Engineer: The target is an SCP2 domain-containing protein from Heyndrickxia. Its site is a largely helical surface of leucines, with arginines and loops alongside. The binder is an antibody Fv, numbered sequentially along each chain.

Target: MDSFFERLIQELDNRKHLNALFPNRPIMIKFVCDKEEWGLYISKNSCSIMKKDIGESNLEIHASKPILCHLLNGHIRLSQLVKNNELTLYGSYRLSLLLESILWLSKDYQIA

Starting design: VH: QITLKESGPTLVKPTQTLTLTCTVSGFSSTFSHDHWIRQPPGKALEWLGVILFTGDTHYNAAFMSRLTITKDNSKNQVVLTMNNMDPVDTATYYCARSLTNEDNLPYWGQGTLVTVSS VL: DIQMTQSPSSLSASVGDRVTITCKASQDIQFELAWYQQKPGKAPKLLIYDAEARETGVPDRFSGSGYGTDFTFTISSLQPEDIATYFCQQDYSIPFTFGQGTKLEIK

The two are predicted to dock like this:
Amino acid sequence: MDSFFERLIQELDNRKHLNALFPNRPIMIKFVCDKEEWGLYISKNSCSIMKKDIGESNLEIHASKPILCHLLNGHIRLSQLVKNNELTLYGSYRLSLLLESILWLSKDYQIA
Amino acid sequence: QITLKESGPTLVKPTQTLTLTCTVSGFSSTFSHDHWIRQPPGKALEWLGVILFTGDTHYNAAFMSRLTITKDNSKNQVVLTMNNMDPVDTATYYCARSLTNEDNLPYWGQGTLVTVSS
Amino acid sequence: DIQMTQSPSSLSASVGDRVTITCKASQDIQFELAWYQQKPGKAPKLLIYDAEARETGVPDRFSGSGYGTDFTFTISSLQPEDIATYFCQQDYSIPFTFGQGTKLEIK
Repeated sequence: MDSFFERLIQELDNRKHLNALFPNRPIMIKFVCDKEEWGLYISKNSCSIMKKDIGESNLEIHASKPILCHLLNGHIRLSQLVKNNELTLYGSYRLSLLLESILWLSKDYQIA
Repeated sequence: QITLKESGPTLVKPTQTLTLTCTVSGFSSTFSHDHWIRQPPGKALEWLGVILFTGDTHYNAAFMSRLTITKDNSKNQVVLTMNNMDPVDTATYYCARSLTNEDNLPYWGQGTLVTVSS
Repeated sequence: DIQMTQSPSSLSASVGDRVTITCKASQDIQFELAWYQQKPGKAPKLLIYDAEARETGVPDRFSGSGYGTDFTFTISSLQPEDIATYFCQQDYSIPFTFGQGTKLEIK
């Protein structure tokens, strides 16, 4: 799991034009799998992964590890996982659309 | 400058299907979502639905059974189809565009009044 | 659906006055609220997003605040061109919903 999040951060850092789409207010998206948590922190100019002391979040995503891997790799869209009951969202629906957009753009931009 | 413009019929009879086309012109981002919103005369705006840049759609459940939003990227057009129109559906219909990070609406078309009557 | 309730429904004030409009959400929407201005026969114009961020080109006299359920929109010094209807919109949950609007007139 950590490597998938680290790769996502690297892709976002390499694709600086995507920063224009980041929200003006800092947000926290929490990913939960069994007993593990990861926080994706997004601000206007940066994003990072937190594993400890994540705190409150604007959006929580609950799924199994295989499902989270498929989501983070862009193999399956967030909206489809929710529709199939393979992933559960708590919190802001708008931020779920934002996350889906970020994951889609990170998938479609190849570093060659 | 991004410009949105709604086109289609202004008068529709009850039970007919409404089709409106939103044409987007000017500098366009591939990272945007397109919404349809309506405003009945003298009433609050009603959000109808959105089509994401991915092609995925999300609809207001109140209209979901008779509402379809589609997109033609080659023509920069977003199409609203609404079946079984009724006089209560008389409203000004707007298309609007949001950026992928937010669903606030900085870009609106001028709107088109659709009247539903015999 | 999240109901957005604005207060007041109409308001009359003088040029130079401070104007305050409130919007209450029926459930917690965090910071996900926008304010729009709509003049007769025109499309809405976005003024404030994320509760307090001013859209580009919007004069400094327009401001917003709030978090959770209670939100405030303020015009610090009313100008003649500010005659319009103002309304809030939540974008926390679909369907995205709008307040009924506050019609602002100048005495």

Analyst: All the structures and binding effects here are computed, and none is measured.

Engineer: What does heavy-chain Phe53→Trp / light-chain Glu32→Phe do?

Analyst: It gives a predicted gain and becomes the incumbent. Light-chain position 32 trades a salt bridge to target Arg94 and a hydrogen bond to Ser92 for packing against both, plus Asn58 and Leu95. Heavy-chain Trp53 keeps target Trp104 but loses Ser101 and Leu105. The broader light-chain packing may explain the gain, though neither substitution is isolated.

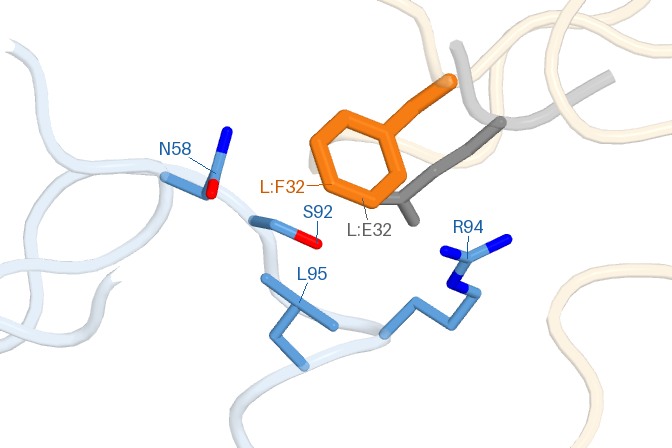
Light-chain Glu32→Phe beside target Asn58, Ser92, Arg94 and Leu95, with the old side chain gray, the new orange and the target blue. Throughout, dashed lines are the polar contacts of just the one model drawn; a bond that most other predictions lack is treated as absent in the text.

Engineer: And light-chain Gln30→Arg / Tyr92→Phe / Ile94→Phe?

Analyst: That design ranks far worse. Arg30 gains a salt bridge to target Glu56 but gives up Asn58. Phe92 keeps the tyrosine's contacts, and Phe94 adds target Leu97. Elsewhere, heavy-chain Asp103 loses its bridge to target Arg94. These contacts don't clearly explain so large a drop.

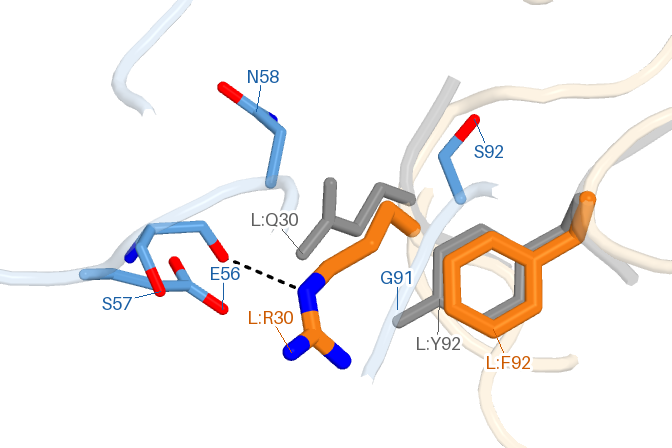
Light-chain Gln30→Arg / Tyr92→Phe near target Glu56, Asn58, Gly91 and Ser92.

Engineer: What about light-chain Tyr92→Gln alone?

Analyst: Computed binding is essentially unchanged, so the incumbent stays. Glutamine loses target Gly91 but still rests against Ser92 and keeps the backbone hydrogen bond with Tyr93, which needs no aromatic ring.

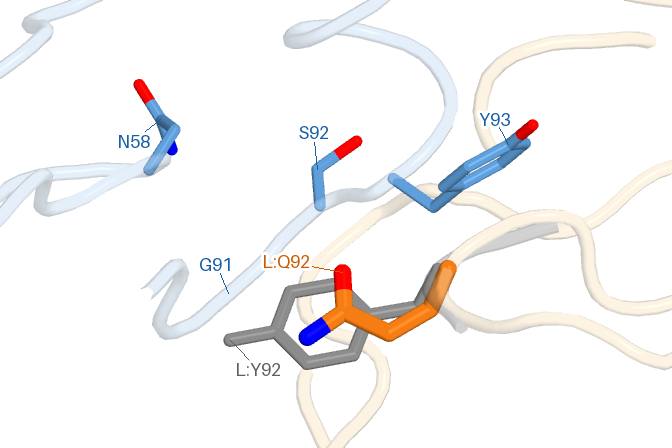
Light-chain Tyr92→Gln beside target Gly91, Ser92 and Tyr93.

Engineer: How does heavy-chain Phe31→Asp / Asp103→Asn / light-chain Tyr92→Asp fare?

Analyst: It is a poorer predicted binder. Heavy-chain position 31 loses its hydrophobic contact with target Leu105, and neutral Asn103 cannot keep the salt bridge to target Arg94. Light-chain Asp92 adds hydrogen bonds to target Ser92 and Arg94, apparently without compensating.

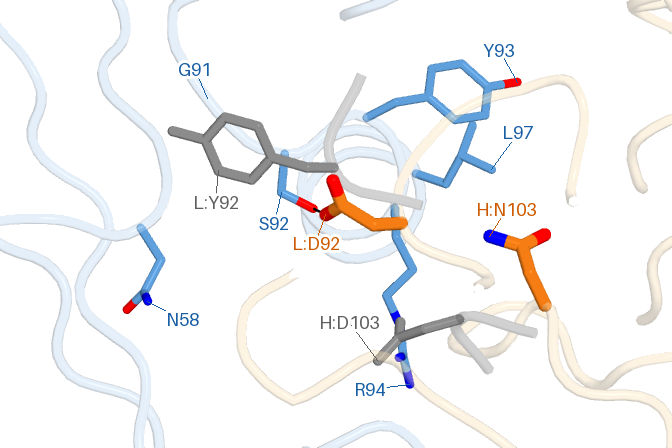
Heavy-chain Asp103→Asn / light-chain Tyr92→Asp near target Ser92, Tyr93 and Arg94.

Engineer: And heavy-chain Asp103→Gly?

Analyst: Computed binding goes up, making this the incumbent. Glycine gives up this CDR-H3 salt bridge and only grazes target Arg94, while heavy-chain Asn101 gains a backbone hydrogen bond to that arginine and contact with target Leu98. Removing the side chain may let the loop settle more comfortably.

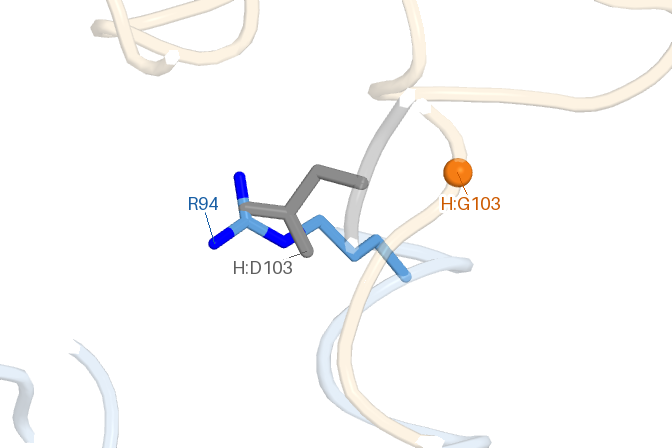
Heavy-chain Asp103→Gly beside target Arg94.

Engineer: What happens with heavy-chain Phe31→Leu?

Analyst: It ranks about level and is not carried forward. In CDR-H1, leucine keeps target Leu105 and adds Leu21, suggesting that either hydrophobic side chain suits this patch.

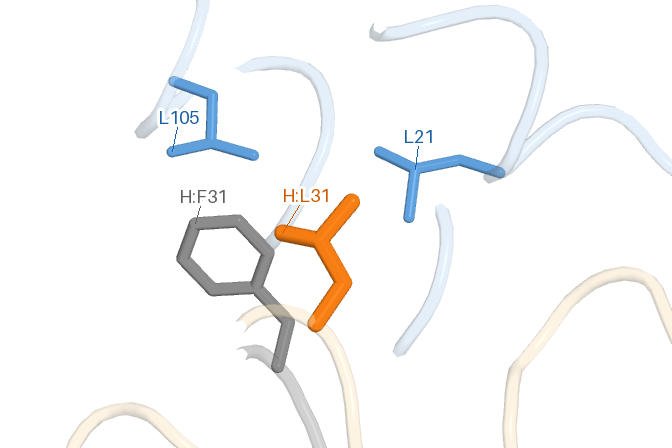
Heavy-chain Phe31→Leu near target Leu21 and Leu105.

Engineer: And heavy-chain Thr100→Trp / light-chain Asp91→Glu / Ile94→Asp?

Analyst: That is a predicted loss. Where threonine only skims the surface, tryptophan lies against target Leu18, Leu21, Leu98, Ser101 and Leu105. Light-chain Glu91 keeps the bridge to target Arg94, while Asp94 puts a charge against target Tyr93. Crowding or the cost of burying charge could outweigh the added packing.

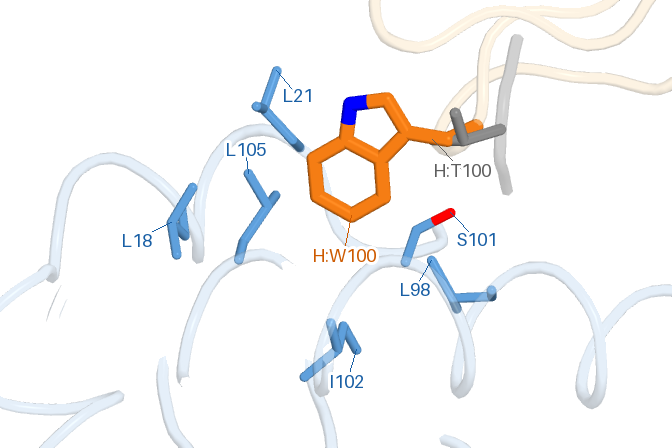
Heavy-chain Thr100→Trp among target Leu18, Leu21, Leu98 and Leu105.

Engineer: What does heavy-chain Trp53→Thr do?

Analyst: The design ranks worse. The CDR-H2 tryptophan leans on target Trp104, whereas threonine finds no lasting contact. Heavy-chain Thr54 picks up that target residue, but seems a poor replacement for a large ring.

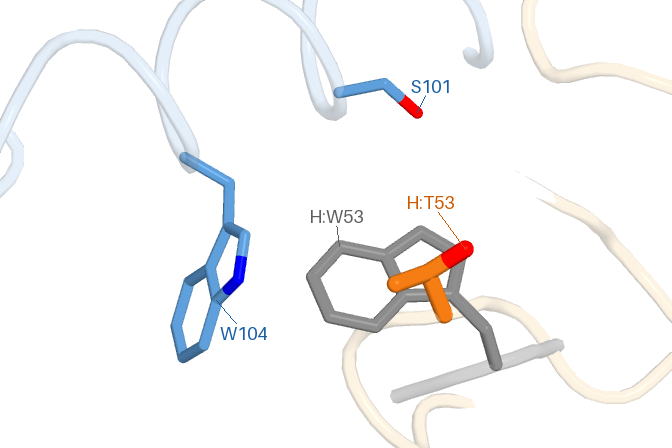
Heavy-chain Trp53→Thr near target Ser101 and Trp104.

Engineer: How about heavy-chain Asp56→Ser / light-chain Phe31→Pro / Asp50→Gln?

Analyst: Computed binding goes down sharply. The complex cannot be modelled reliably, so its new contacts are unknown. In the incumbent, heavy-chain Asp56 pairs with target Arg77, light-chain Asp50 pairs with target Arg94, and light-chain Phe31 covers target Arg25 and Ile27. Removing both charges and the ring plausibly costs too much at once.

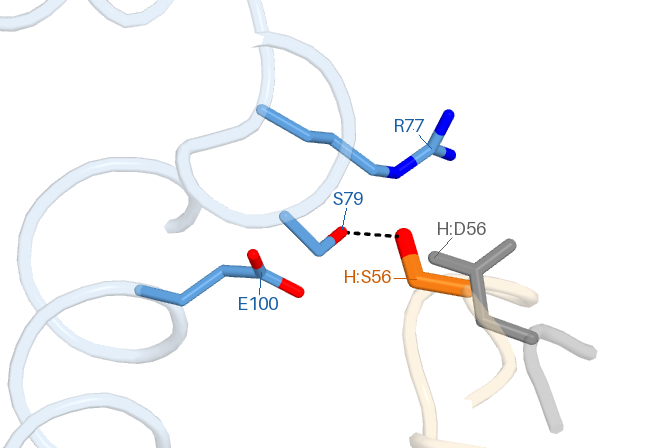
Heavy-chain Asp56→Ser with target Arg77, Ser79 and Glu100.

Engineer: And heavy-chain Thr100→Val / Asn104→Gly / light-chain Glu52→Asp?

Analyst: It is a far better predicted binder and the new incumbent. Valine, threonine's size but nonpolar, turns a glancing contact with target Leu98 into packing. Heavy-chain position 104 has no stable contact before or after, and light-chain Asp52 keeps the bridge to target Arg25. Elsewhere, heavy-chain His58 and Glu102 gain hydrogen bonds to target Tyr93 and the Asn24 backbone, respectively. CDR-H3 may fit better, but the credit cannot be divided.

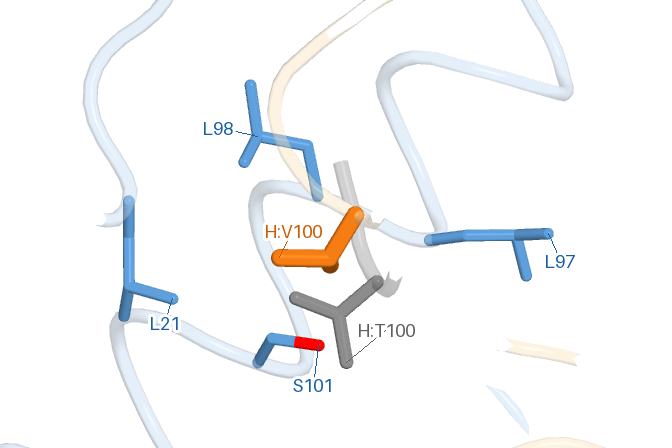
Heavy-chain Thr100→Val among target Leu21, Leu97, Leu98 and Ser101.

Engineer: What about heavy-chain Glu102→Ser / Gly103→Tyr / light-chain Tyr92→Thr?

Analyst: It brings a large predicted loss. Heavy-chain position 102 exchanges its hydrogen bonds to target Asn24 for a backbone bond to Arg94, which the new tyrosine also touches. Light-chain Thr92 keeps its backbone bond but loses packing against target Gly91 and Ser92. Either lost attachment could contribute.

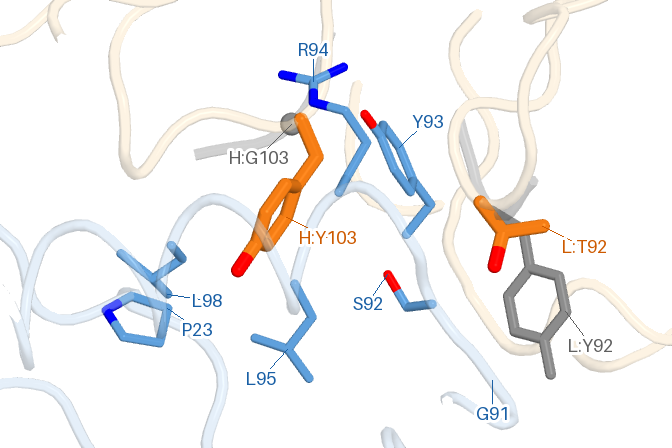
Heavy-chain Gly103→Tyr / light-chain Tyr92→Thr near target Gly91, Ser92, Tyr93 and Arg94.

Engineer: And heavy-chain Gly103→Trp alone?

Analyst: It ranks far worse. Unlike glycine, tryptophan presses against target Pro23, Arg94, Leu95 and Leu98, but heavy-chain Glu102 loses its hydrogen bonds to target Asn24. Bulk here probably displaces the loop, costing more than the contacts return.

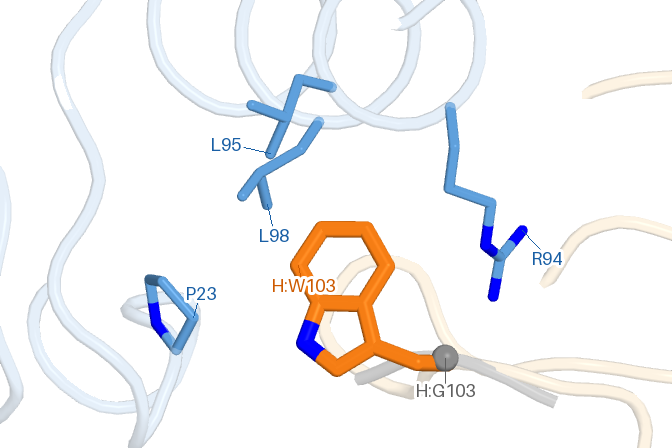
Heavy-chain Gly103→Trp among target Pro23, Arg94, Leu95 and Leu98.

Engineer: How does heavy-chain Val100→Trp / light-chain Asp50→Ile compare?

Analyst: It is a much poorer predicted binder. Tryptophan reaches beyond target Leu98 to Leu21, Ser101 and Ile102, while heavy-chain Trp53 loses target Ser101 and Leu105, suggesting competition for space. Isoleucine also removes a salt bridge to target Arg94, so either substitution may be responsible.

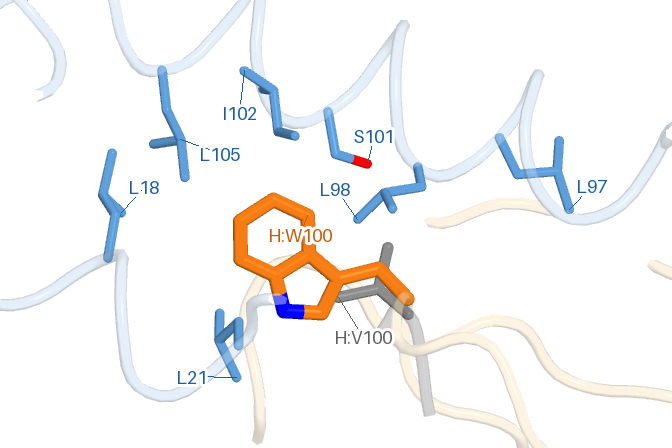
Heavy-chain Val100→Trp among target Leu21, Leu98, Ser101 and Ile102.

Engineer: What does light-chain Asp91→Trp do?

Analyst: Computed binding goes down. This CDR-L3 position still touches target Arg94 but no longer pairs with its charge, and heavy-chain Glu102 lets go of target Asn24. Packing alone appears not to replace the acid.

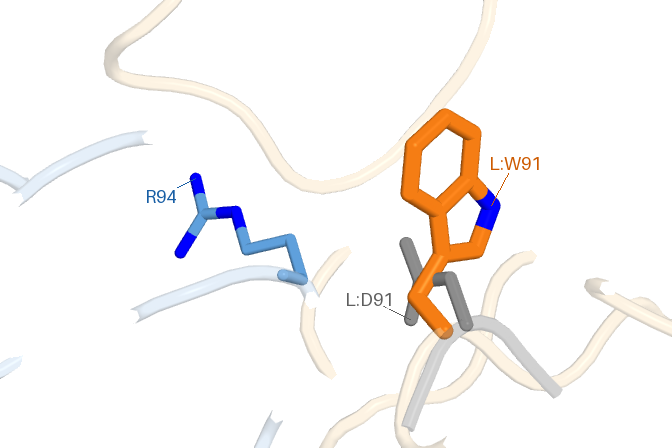
Light-chain Asp91→Trp beside target Arg94.

Engineer: And heavy-chain Gly103→Gln / light-chain Asp91→Gln?

Analyst: That design ranks worse. Both glutamines lie against target Arg94, but the light-chain Asp91 salt bridge disappears, as do the bonds from heavy-chain Glu102 to target Asn24. Lost charge and added bulk may both matter.

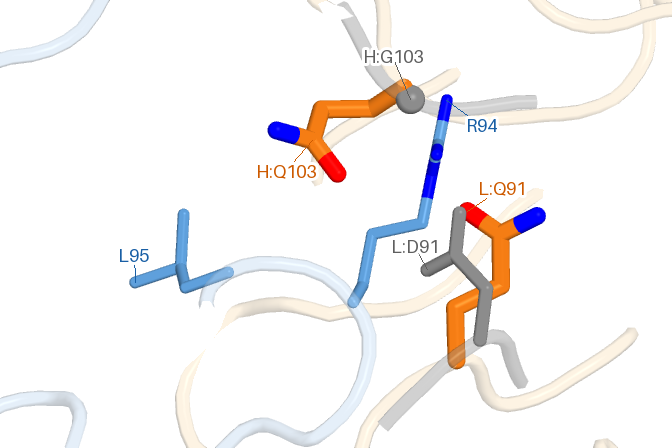
Heavy-chain Gly103→Gln / light-chain Asp91→Gln near target Arg94 and Leu95.

Engineer: What about heavy-chain Thr54→Lys / light-chain Phe32→Glu / Ile94→Gly?

Analyst: The result is a predicted loss. Lysine forms a salt bridge with target Glu100 but sits near the like-charged Arg77. Light-chain Glu32 regains its bridge to target Arg94 at the expense of packing against Asn58 and Leu95, and glycine scarcely reaches target Tyr93. The new bridges apparently fail to offset the repulsion and lost packing.

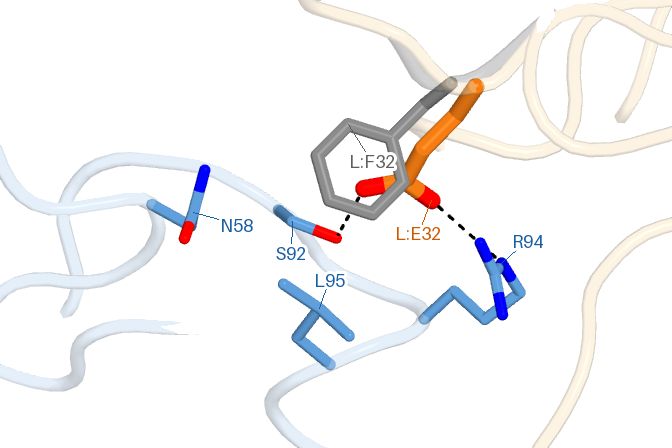
Light-chain Phe32→Glu beside target Asn58, Ser92, Arg94 and Leu95.

Engineer: And heavy-chain Gly103→Asp / light-chain Tyr92→Ile?

Analyst: Computed binding goes down steeply. Aspartate restores its bridge to target Arg94, but heavy-chain Glu102 again loses target Asn24. Isoleucine keeps the tyrosine's contacts, which points toward the aspartate, though it may share the blame.

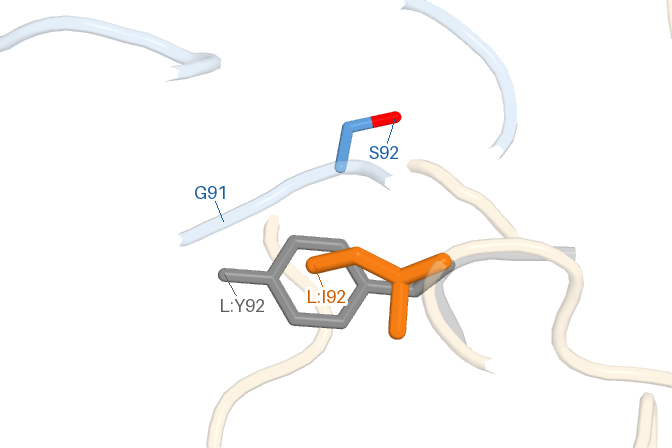
Light-chain Tyr92→Ile beside target Gly91 and Ser92.

Engineer: Which design ranks best overall?

Analyst: The one carrying heavy-chain Phe53→Trp / Thr100→Val / Asp103→Gly / Asn104→Gly and light-chain Glu32→Phe / Glu52→Asp. It is a far better predicted binder than the start, with a confidently modelled interface.

Its sequence: VH: QITLKESGPTLVKPTQTLTLTCTVSGFSSTFSHDHWIRQPPGKALEWLGVILWTGDTHYNAAFMSRLTITKDNSKNQVVLTMNNMDPVDTATYYCARSLVNEGGLPYWGQGTLVTVSS VL: DIQMTQSPSSLSASVGDRVTITCKASQDIQFFLAWYQQKPGKAPKLLIYDADARETGVPDRFSGSGYGTDFTFTISSLQPEDIATYFCQQDYSIPFTFGQGTKLEIK

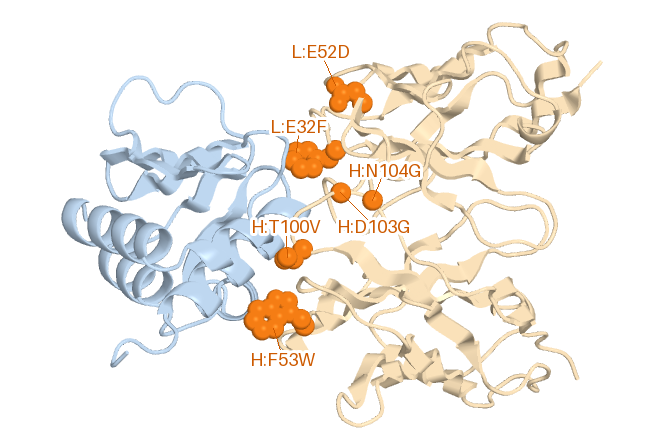
The whole complex, with the target pale blue, the binder pale orange and side chains that differ from the start as orange spheres.

Engineer: What does this target want from a binder?

Analyst: The predictions favor acids facing its arginines: light-chain Asp50 and Asp91 at target Arg94, light-chain Asp52 at target Arg25, and heavy-chain Asp56 at target Arg77. Of these, only Asp91 is varied alone.

They also favor nonpolar packing, with light-chain Phe32 against target Arg94 and Leu95, and light-chain Ile94 against target Tyr93. The heavy chain does best with a large aromatic at 53, phenylalanine or leucine at 31, and compact valine at 100. Light-chain position 92 bonds through its backbone and accepts tyrosine or glutamine.

In CDR-H3, they favor glycine at 103, and possibly 104, with Glu102 free to reach target Asn24. They count against tryptophan at heavy-chain 100, larger residues at heavy-chain 103, and neutral replacements for light-chain Asp91. An extra contact or salt bridge seems worth little when it disturbs its neighbors.